# Editing a nanobody against a *Meloidogyne javanica* PH domain-containing protein

Target, a PH domain-containing protein from *Meloidogyne javanica* (possibly one domain of it): MSSLIKEGFIQRYKAGFLISNKWKSNYVVLYSDSTLAFFNNRGDGRPVETIYLKNVVPYTCVGFMCDRMPVRRPSLPQGVAVQRLVGIGMDPQASKVHWILFPSEQIL

Starting nanobody, numbered sequentially along the chain: QVQLVESGGGLVQTGDSLRLSCAASGRTKNIYGMGWFRQAPGKERELVAAIIIDSGSTYYADFAKGRFTISRDNAKNMLYLRMSSLKPEDTAVYYCAAKYFYSTVSRAEYYAYWGQGTQVTVSS

Modelled complex:
Amino acid sequence: MSSLIKEGFIQRYKAGFLISNKWKSNYVVLYSDSTLAFFNNRGDGRPVETIYLKNVVPYTCVGFMCDRMPVRRPSLPQGVAVQRLVGIGMDPQASKVHWILFPSEQIL
Amino acid sequence: QVQLVESGGGLVQTGDSLRLSCAASGRTKNIYGMGWFRQAPGKERELVAAIIIDSGSTYYADFAKGRFTISRDNAKNMLYLRMSSLKPEDTAVYYCAAKYFYSTVSRAEYYAYWGQGTQVTVSS
């Protein structure tokens, strides 16, 4: 049984036609099996997205290194430092990327 | 977004030399590494040699050390593999590949773009 290692609020990028606020708050939980689960609200029973981090570490970029990914990173909210950005690519072409803004530049 | 086209393969005899070429075009900015991989029938694709673009550092599979040389012409966006002392076990399709992420250059699954391959056949 996996155990909880860390949890908290982050912003996750949501792109789409007519979406005016592209950065949405999610509650994220990191489990001991390297599962990162995203929830719309704290206390929700089922995640809206799950990522097995061990499989995607080679495609993950932090901060200004996100500009070296095979795809263009999203625009950041006004006044937000790029050091808060993490891009989790899901494959070597980054055909799918989970863009996450952490509340602090110190992500670890 | 990157196109890779290999050339220079063919039928050669044991002991011969051969140079493979790979022309890269498209969005080649920020490529971190390029490599040559090979795949013989019924076998998994394996690293032959790789180069990190910015540093020029090279990496070779054990079977390639002393016989094969990877090099790059930055001005022409060309990658080369010079193969000497060829053996029948070098018979394979040879692939050029490019990667953007800073992960190891030896793992094929970390490469984003691949050429269609060029056949090298080494007869006894």

All structures and binding effects described here are computed predictions, not measurements.

## Round 1: Y110S

In a word, the prediction for Y110S was worse. Tyr110, in the binder's CDR3 loop, had rested against the target's Pro58 and Tyr59, and the serine variant could not be placed reliably. Aromatic rings stack well on proline and on each other, so this design probably depended on surface that serine could not supply. The starting design remained the incumbent.

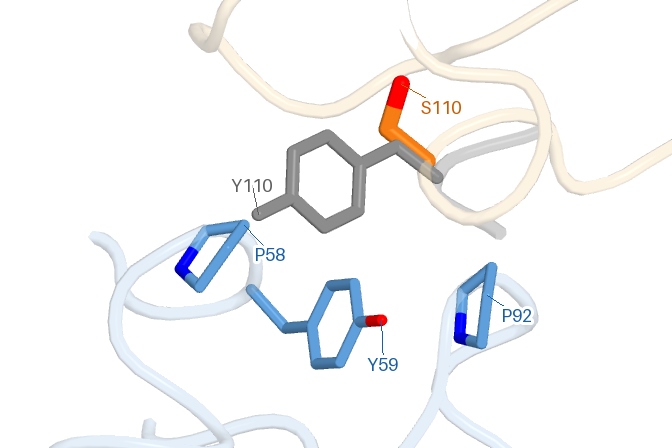
Y110S near the target's Pro58, Tyr59 and Pro92, with the old side chain gray, the new one orange and target residues blue. The close-ups each come from a single predicted structure, whose polar contacts are dashed; the description keeps to bonds found in a majority of the models.

## Round 2: Y111L

Introduced into the incumbent, Y111L produced a predicted loss in binding. Tyr111 of CDR3 had only grazed the target's Pro92 and Gln93, yet leucine left the binding mode uncertain. Such light contacts do not explain the loss; the tyrosine may have supported the loop's shape.

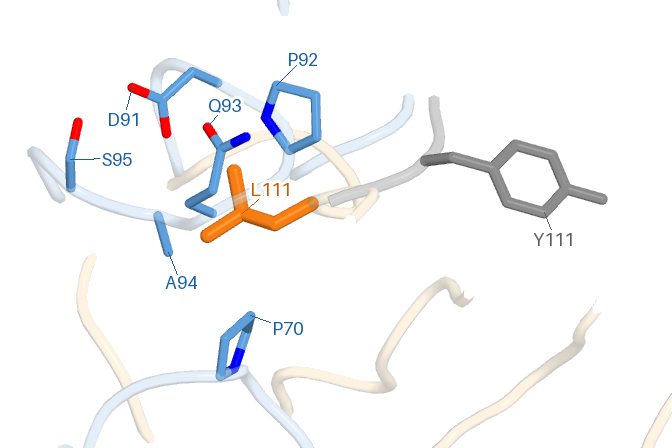
Y111L overlaid on the earlier pose, near the target's Pro92 and Gln93.

## Round 3: R27M + Y100E + F101V + Y110V

Per the model, binding after R27M + Y100E + F101V + Y110V moved downward, with no dependable pose. The binder's Arg27, in CDR1, had hydrogen-bonded to the backbone of the target's Pro70, and Tyr100 of CDR3 had leaned on the same proline. The binder's Phe101 had lain against the target's Pro58, Tyr59, Cys61, Met69, Pro70 and Pro92, a largely nonpolar patch. Valines at 101 and 110 offered less surface than the rings, and methionine could not donate arginine's hydrogen bond, but no single edit could be blamed.

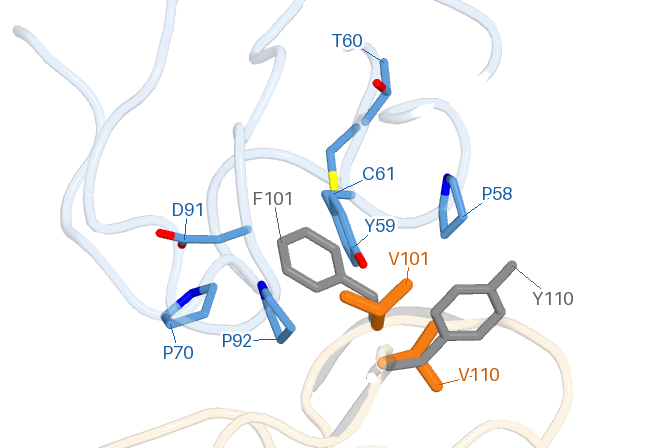
F101V + Y110V overlaid on the earlier pose, near the target's Pro58, Tyr59, Cys61, Pro70 and Pro92.

## Round 4: R27T + D54E + Y110L + A112K

When R27T + D54E + Y110L + A112K went into the binder, predicted affinity fell and its placement became doubtful. Ala112 of CDR3 had nestled against the target's Pro92 and Gln93, with its backbone hydrogen-bonded to Gln93. A long lysine may have crowded that close approach. However, the variant also shortened the binder's residue 27, removed the ring at 110 and lengthened Asp54, a CDR2 residue that had brushed the target's Arg68.

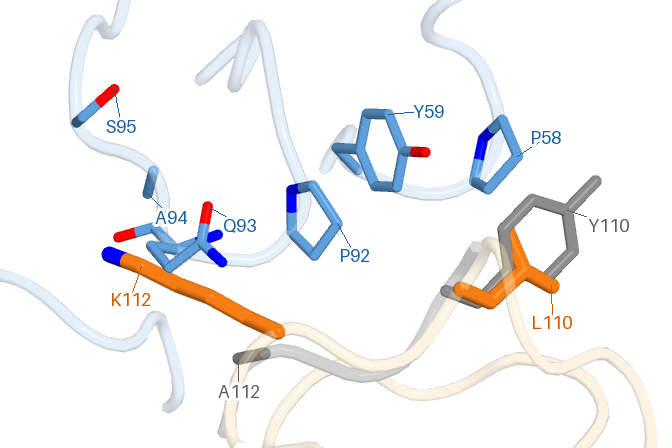
Y110L + A112K overlaid on the earlier pose, near the target's Pro58, Tyr59, Pro92 and Gln93.

## Round 5: R27Y + Y100F + F101L + A112L

For the R27Y + Y100F + F101L + A112L variant, the interface was predicted to bind worse. No clear complex emerged. Both of the binder's contacts with the target's Pro70 at positions 27 and 100 were altered, while leucines replaced the flat Phe101 and the compact Ala112. The new residues were all hydrophobic, which suggested that nonpolar character alone was insufficient without a matching shape.

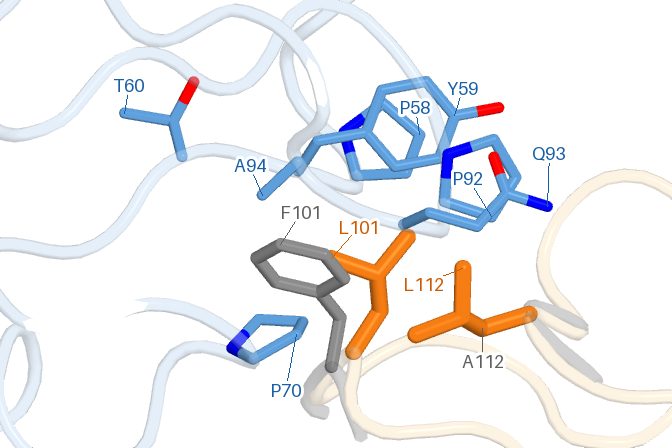
F101L + A112L overlaid on the earlier pose, near the target's Tyr59, Pro70, Pro92 and Gln93.

## Round 6: Y100F + F101D + Y102R + Y110E

Had Y100F + F101D + Y102R + Y110E been adopted, the target would have been held more weakly, by prediction. Tyr102 of CDR3 had touched the target's Met65 and Arg68 and hydrogen-bonded to the latter. The variant had no settled pose. Acids at binder positions 101 and 110 would be costly to bury against nonpolar residues, and that could have masked any effect of the other edits.

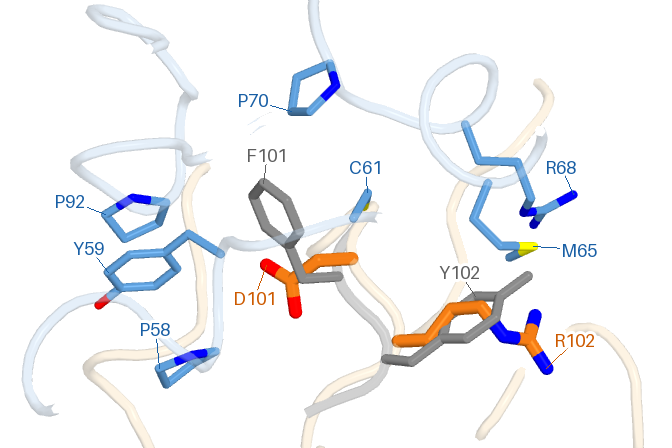
F101D + Y102R overlaid on the earlier pose, near the target's Cys61, Met65, Arg68 and Pro70.

## Round 7: F101Y + Y110F + Y111H + A112L

The one-word forecast for F101Y + Y110F + Y111H + A112L was worse. Rings survived at binder positions 101, 110 and 111, but the complex was not modelled convincingly. An added hydroxyl at 101 may have suited the nonpolar patch poorly, or the changes at 111 and 112 may have disturbed the approach to the target's Pro92 and Gln93.

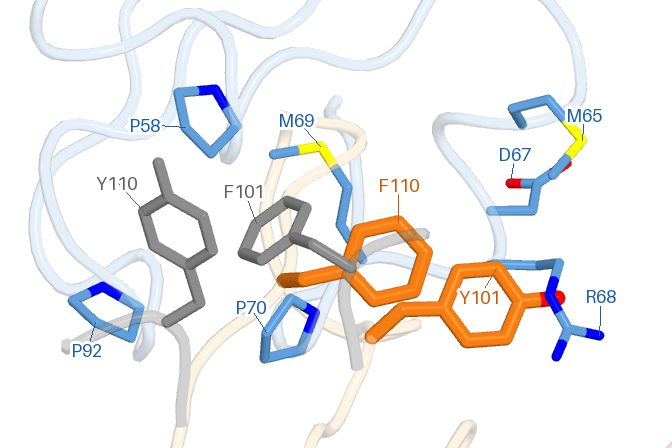
F101Y + Y110F overlaid on the earlier pose, near the target's Pro58, Met69, Pro70 and Pro92.

## Round 8: D54E + Y102W + S103M + Y111A

Added to the incumbent, D54E + Y102W + S103M + Y111A brought a computed loss in binding and an unresolved pose. The edits enlarged the binder's residues 54 and 102 beside the target's Arg68, along with Ser103 of CDR3, which had touched the target's Pro58. Crowding was possible, but so was the cost of removing Tyr111, already seen to be sensitive in round 2.

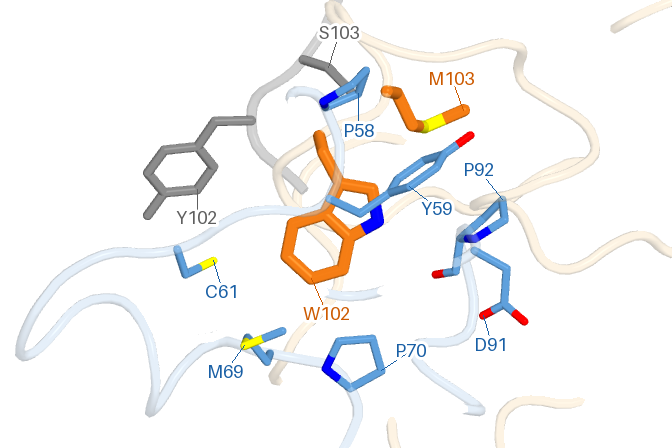
Y102W + S103M overlaid on the earlier pose, near the target's Pro58, Tyr59, Met69 and Pro70.

## Round 9: Y111E

Modelled binding after Y111E moved downward relative to the incumbent. Glutamate, like leucine, gave no trustworthy pose in place of the tyrosine skirting the target's Pro92 and Gln93. With both a charged and a nonpolar replacement losing, something particular to tyrosine, perhaps its ring, appeared to matter.

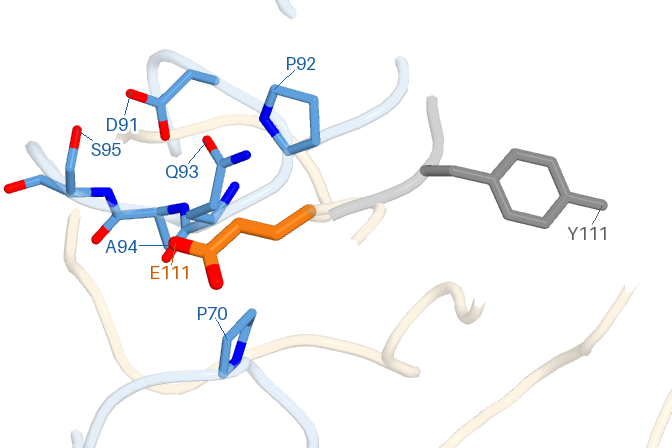
Y111E overlaid on the earlier pose, near the target's Pro92 and Gln93.

## Round 10: R27I + D54Q + E109N + A112L

With R27I + D54Q + E109N + A112L in the binder, expected affinity fell, and the new contacts could not be established. Glu109 of CDR3 had lain at the fringe of the target's Tyr59 and Pro92. The edits neutralized it and the binder's Asp54, removed the side chain that bonded to the target's Pro70 backbone, and again enlarged residue 112. Any of these could have contributed.

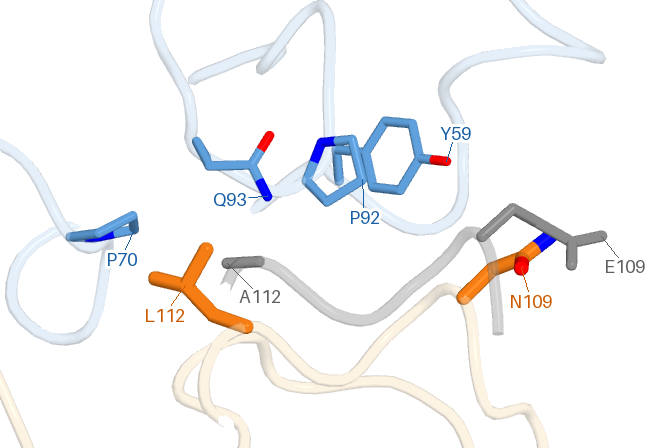
A112L + E109N near the target's Tyr59, Pro70, Pro92 and Gln93.

## Round 11: K29P + Y102E + T104G + Y110N

The K29P + Y102E + T104G + Y110N variant was computed to bind worse, without a well-defined pose. The binder's Lys29 (CDR1) and Thr104 (CDR3) had made no lasting target contact, although proline and glycine can reshape loops. Glutamate at 102 might have paired with the target's Arg68, but any benefit was outweighed in a variant that lost the rings at both 102 and 110.

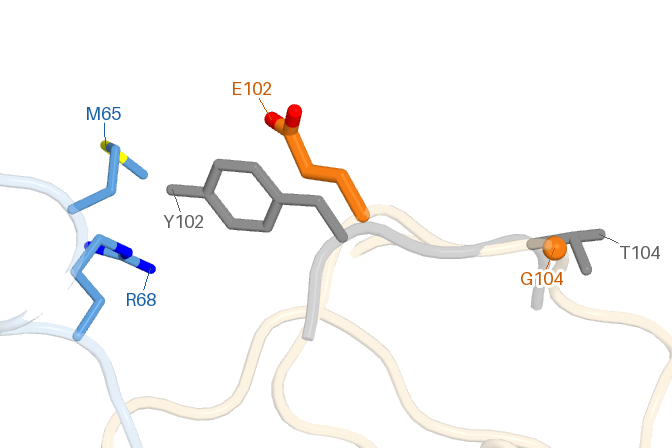
Y102E + T104G overlaid on the earlier pose, near the target's Met65 and Arg68.

## Round 12: S103T

With S103T adopted, the target was expected to be held more tightly. Threonine kept serine's contact with the target's Pro58, and the backbone of the binder's Asn30, in CDR1, gained a hydrogen bond to the target's Arg68. The extra methyl group may have improved the fit against proline or steadied CDR3. This variant became the incumbent.

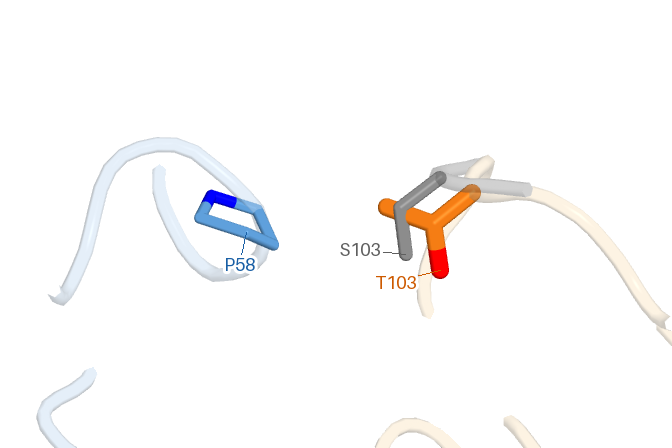
S103T beside the target's Pro58.

## Round 13: Y102R

Summed up in a word, the prediction for Y102R was better. Arginine kept the contact with the target's Met65 but gave up tyrosine's hydrogen bond to Arg68, placing like charges close together. Meanwhile the binder's Asp54 formed a salt bridge with that target arginine, and the Asn30 backbone bond disappeared. The salt bridge plausibly offset the repulsion. The edit was carried forward, having shown alone a benefit that the combination in round 6 had not revealed.

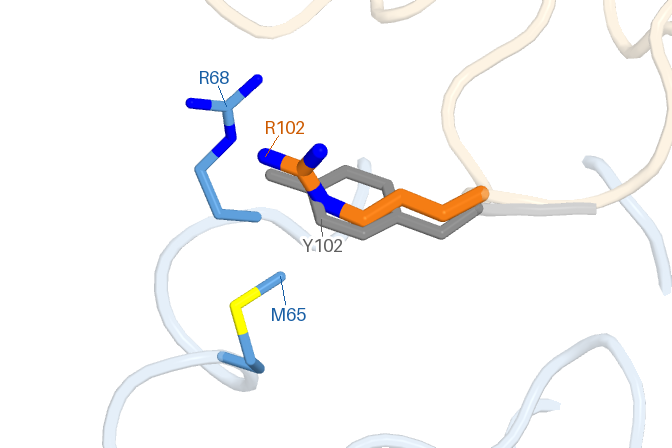
Y102R beside the target's Met65 and Arg68.

## Round 14: F101W + R102Y + Y110F + A112I

Introduced into the incumbent, F101W + R102Y + Y110F + A112I produced a large predicted loss in binding, and the pose became unreliable. The set undid the favorable arginine at binder position 102 and removed the hydroxyl at 110. It also put bulkier residues at 101 and 112, on either side of the contact with the target's Pro92, where they may not have fitted.

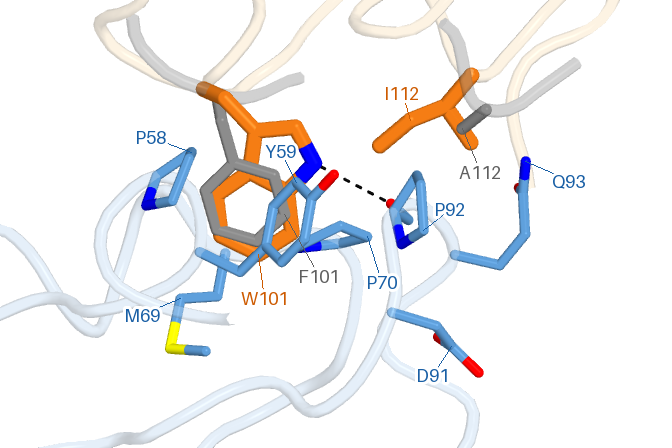
F101W + A112I near the target's Tyr59, Met69, Pro70, Pro92 and Gln93.

## Round 15: R102G

Per the model, binding after R102G moved sharply downward. Glycine removed both the repulsion from the target's Arg68 and the side chain that had touched Met65, and no credible pose remained. Relief of charge was apparently worth less than the lost packing or the added flexibility in CDR3.

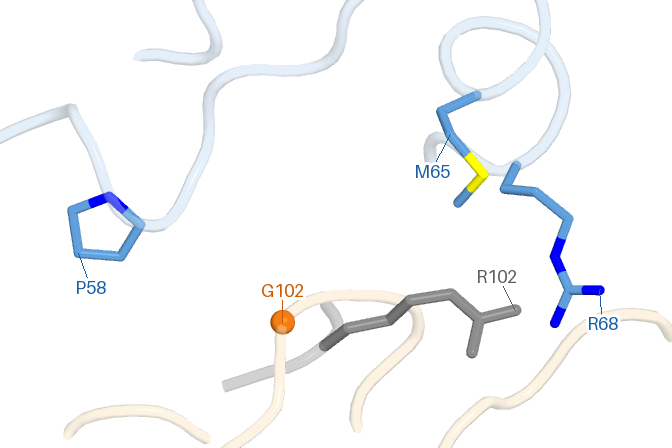
R102G overlaid on the earlier pose, near the target's Pro58, Met65 and Arg68.

## Round 16: N30K + Y100M + E109D + Y110S

When N30K + Y100M + E109D + Y110S went into the binder, predicted affinity rose greatly, and the variant became the incumbent. Flexible Met100 reached the target's Gln93 as well as Pro70. Asp109 settled against the target's Pro58 and hydrogen-bonded through its backbone to Tyr59, while Ser110 only skimmed Tyr59 and Pro92. Lys30 gave up asparagine's contact with the target's Arg68 and lay lightly against Pro70.

Unedited residues shifted too. The binder's Phe101 added the target's Ala94 to its contacts. The binder's Arg102 left Met65, lay along the target's Arg68, formed a backbone-to-backbone hydrogen bond with it and bonded to the backbone of Asp67. The Arg27 hydrogen bond and the Asp54 salt bridge were lost.

Y110S had been unfavorable alone in round 1. Here Asp109 seemed to take over the tyrosine's role at the target's Pro58 and Tyr59, although the gain could be credited only to the whole set.

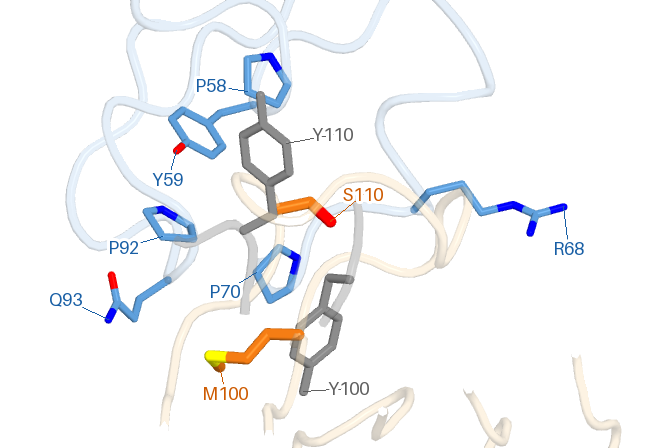
Y100M + Y110S near the target's Pro58, Tyr59, Pro70, Pro92 and Gln93.

## Round 17: F101H + R102V + R107Y + A112E

For the F101H + R102V + R107Y + A112E variant, modelled binding was much worse and the pose indeterminate. Histidine brought polarity to the nonpolar patch, valine lacked arginine's reach and hydrogen-bonding groups near the target's Asp67, and glutamate added bulk and charge beside Pro92. These seemed likelier causes than replacing Arg107 of CDR3, which had only brushed the target's Pro58.

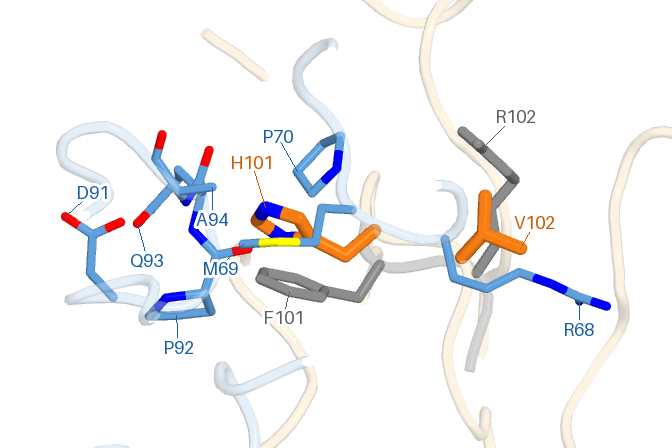
F101H + R102V overlaid on the earlier pose, near the target's Arg68, Met69, Pro70 and Pro92.

## Round 18: K30L + F101M + R107S + Y113F

Had K30L + F101M + R107S + Y113F been adopted, the predicted hold on the target would have been far weaker. The binder's Lys30, Arg107 and Tyr113 (CDR3) had made only glancing contacts, with the target's Pro70, Pro58 and Gln93 respectively. Suspicion for the ill-defined pose therefore fell on the loss of Phe101's rigid ring, though that edit was not isolated.

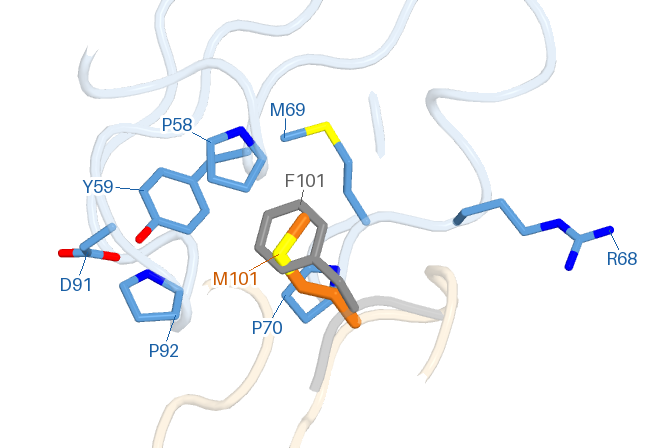
F101M overlaid on the earlier pose, near the target's Tyr59, Met69, Pro70 and Pro92.

## Round 19: Y111E

In brief, the prediction for Y111E in this background was far worse. The binder's Tyr111 had been only just in reach of the target's Pro92, yet glutamate again left the complex poorly determined. The contacts did not account for this, and a role in supporting CDR3 remained a plausible inference.

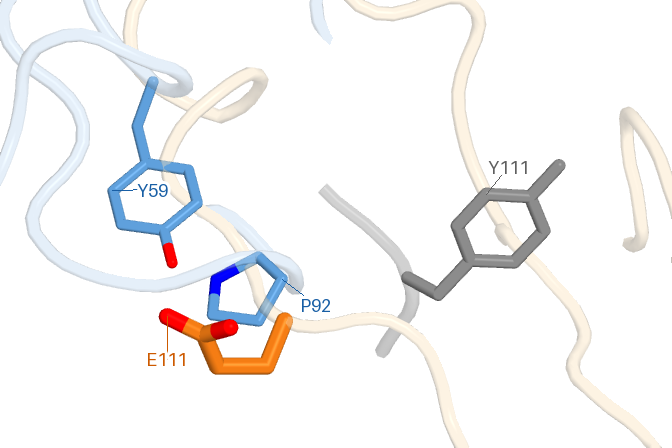
Y111E overlaid on the earlier pose, near the target's Tyr59 and Pro92.

## The resulting design

The best design came from round 16 and carried N30K + Y100M + Y102R + S103T + E109D + Y110S. It was predicted to bind far better than the start, with a confidently modelled interface.

Final sequence: QVQLVESGGGLVQTGDSLRLSCAASGRTKKIYGMGWFRQAPGKERELVAAIIIDSGSTYYADFAKGRFTISRDNAKNMLYLRMSSLKPEDTAVYYCAAKMFRTTVSRADSYAYWGQGTQVTVSS

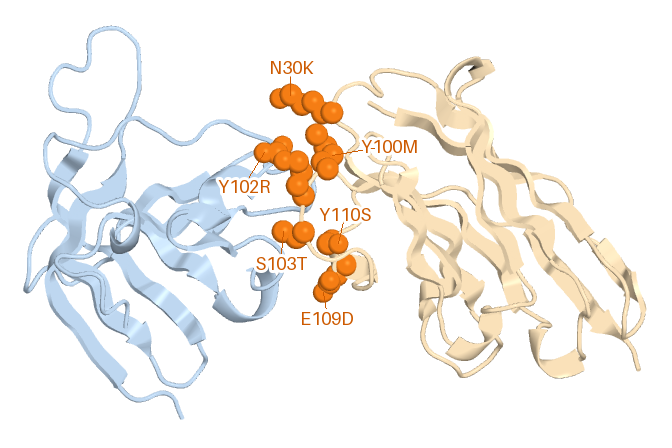
The whole final complex, with the target pale blue, the binder pale orange and side chains that differ from the start as orange spheres.

## What the target wants from a binder

The predictions favored an interface carried by CDR3. At its center, Phe101 covered the target's strand residue Cys61 and loop residues Tyr59, Met69, Pro70, Pro92 and Ala94. Beside it they favored a flexible, nonpolar Met100 against Pro70 and Gln93, and a long, hydrogen-bonding Arg102 at the target's helical Asp67 and Arg68. A short Asp109 and a small Ala112 lay close enough for their backbones to bond to the target's Tyr59 and Gln93. Threonine was preferred to serine at binder position 103, while serine at 110 was favored only alongside other edits.

The clearest things to avoid were glycine at binder position 102 and replacement of Tyr111, each unfavorable in isolation. Every variant that replaced Phe101 or enlarged Ala112 was also predicted to bind worse, although those edits always came with others.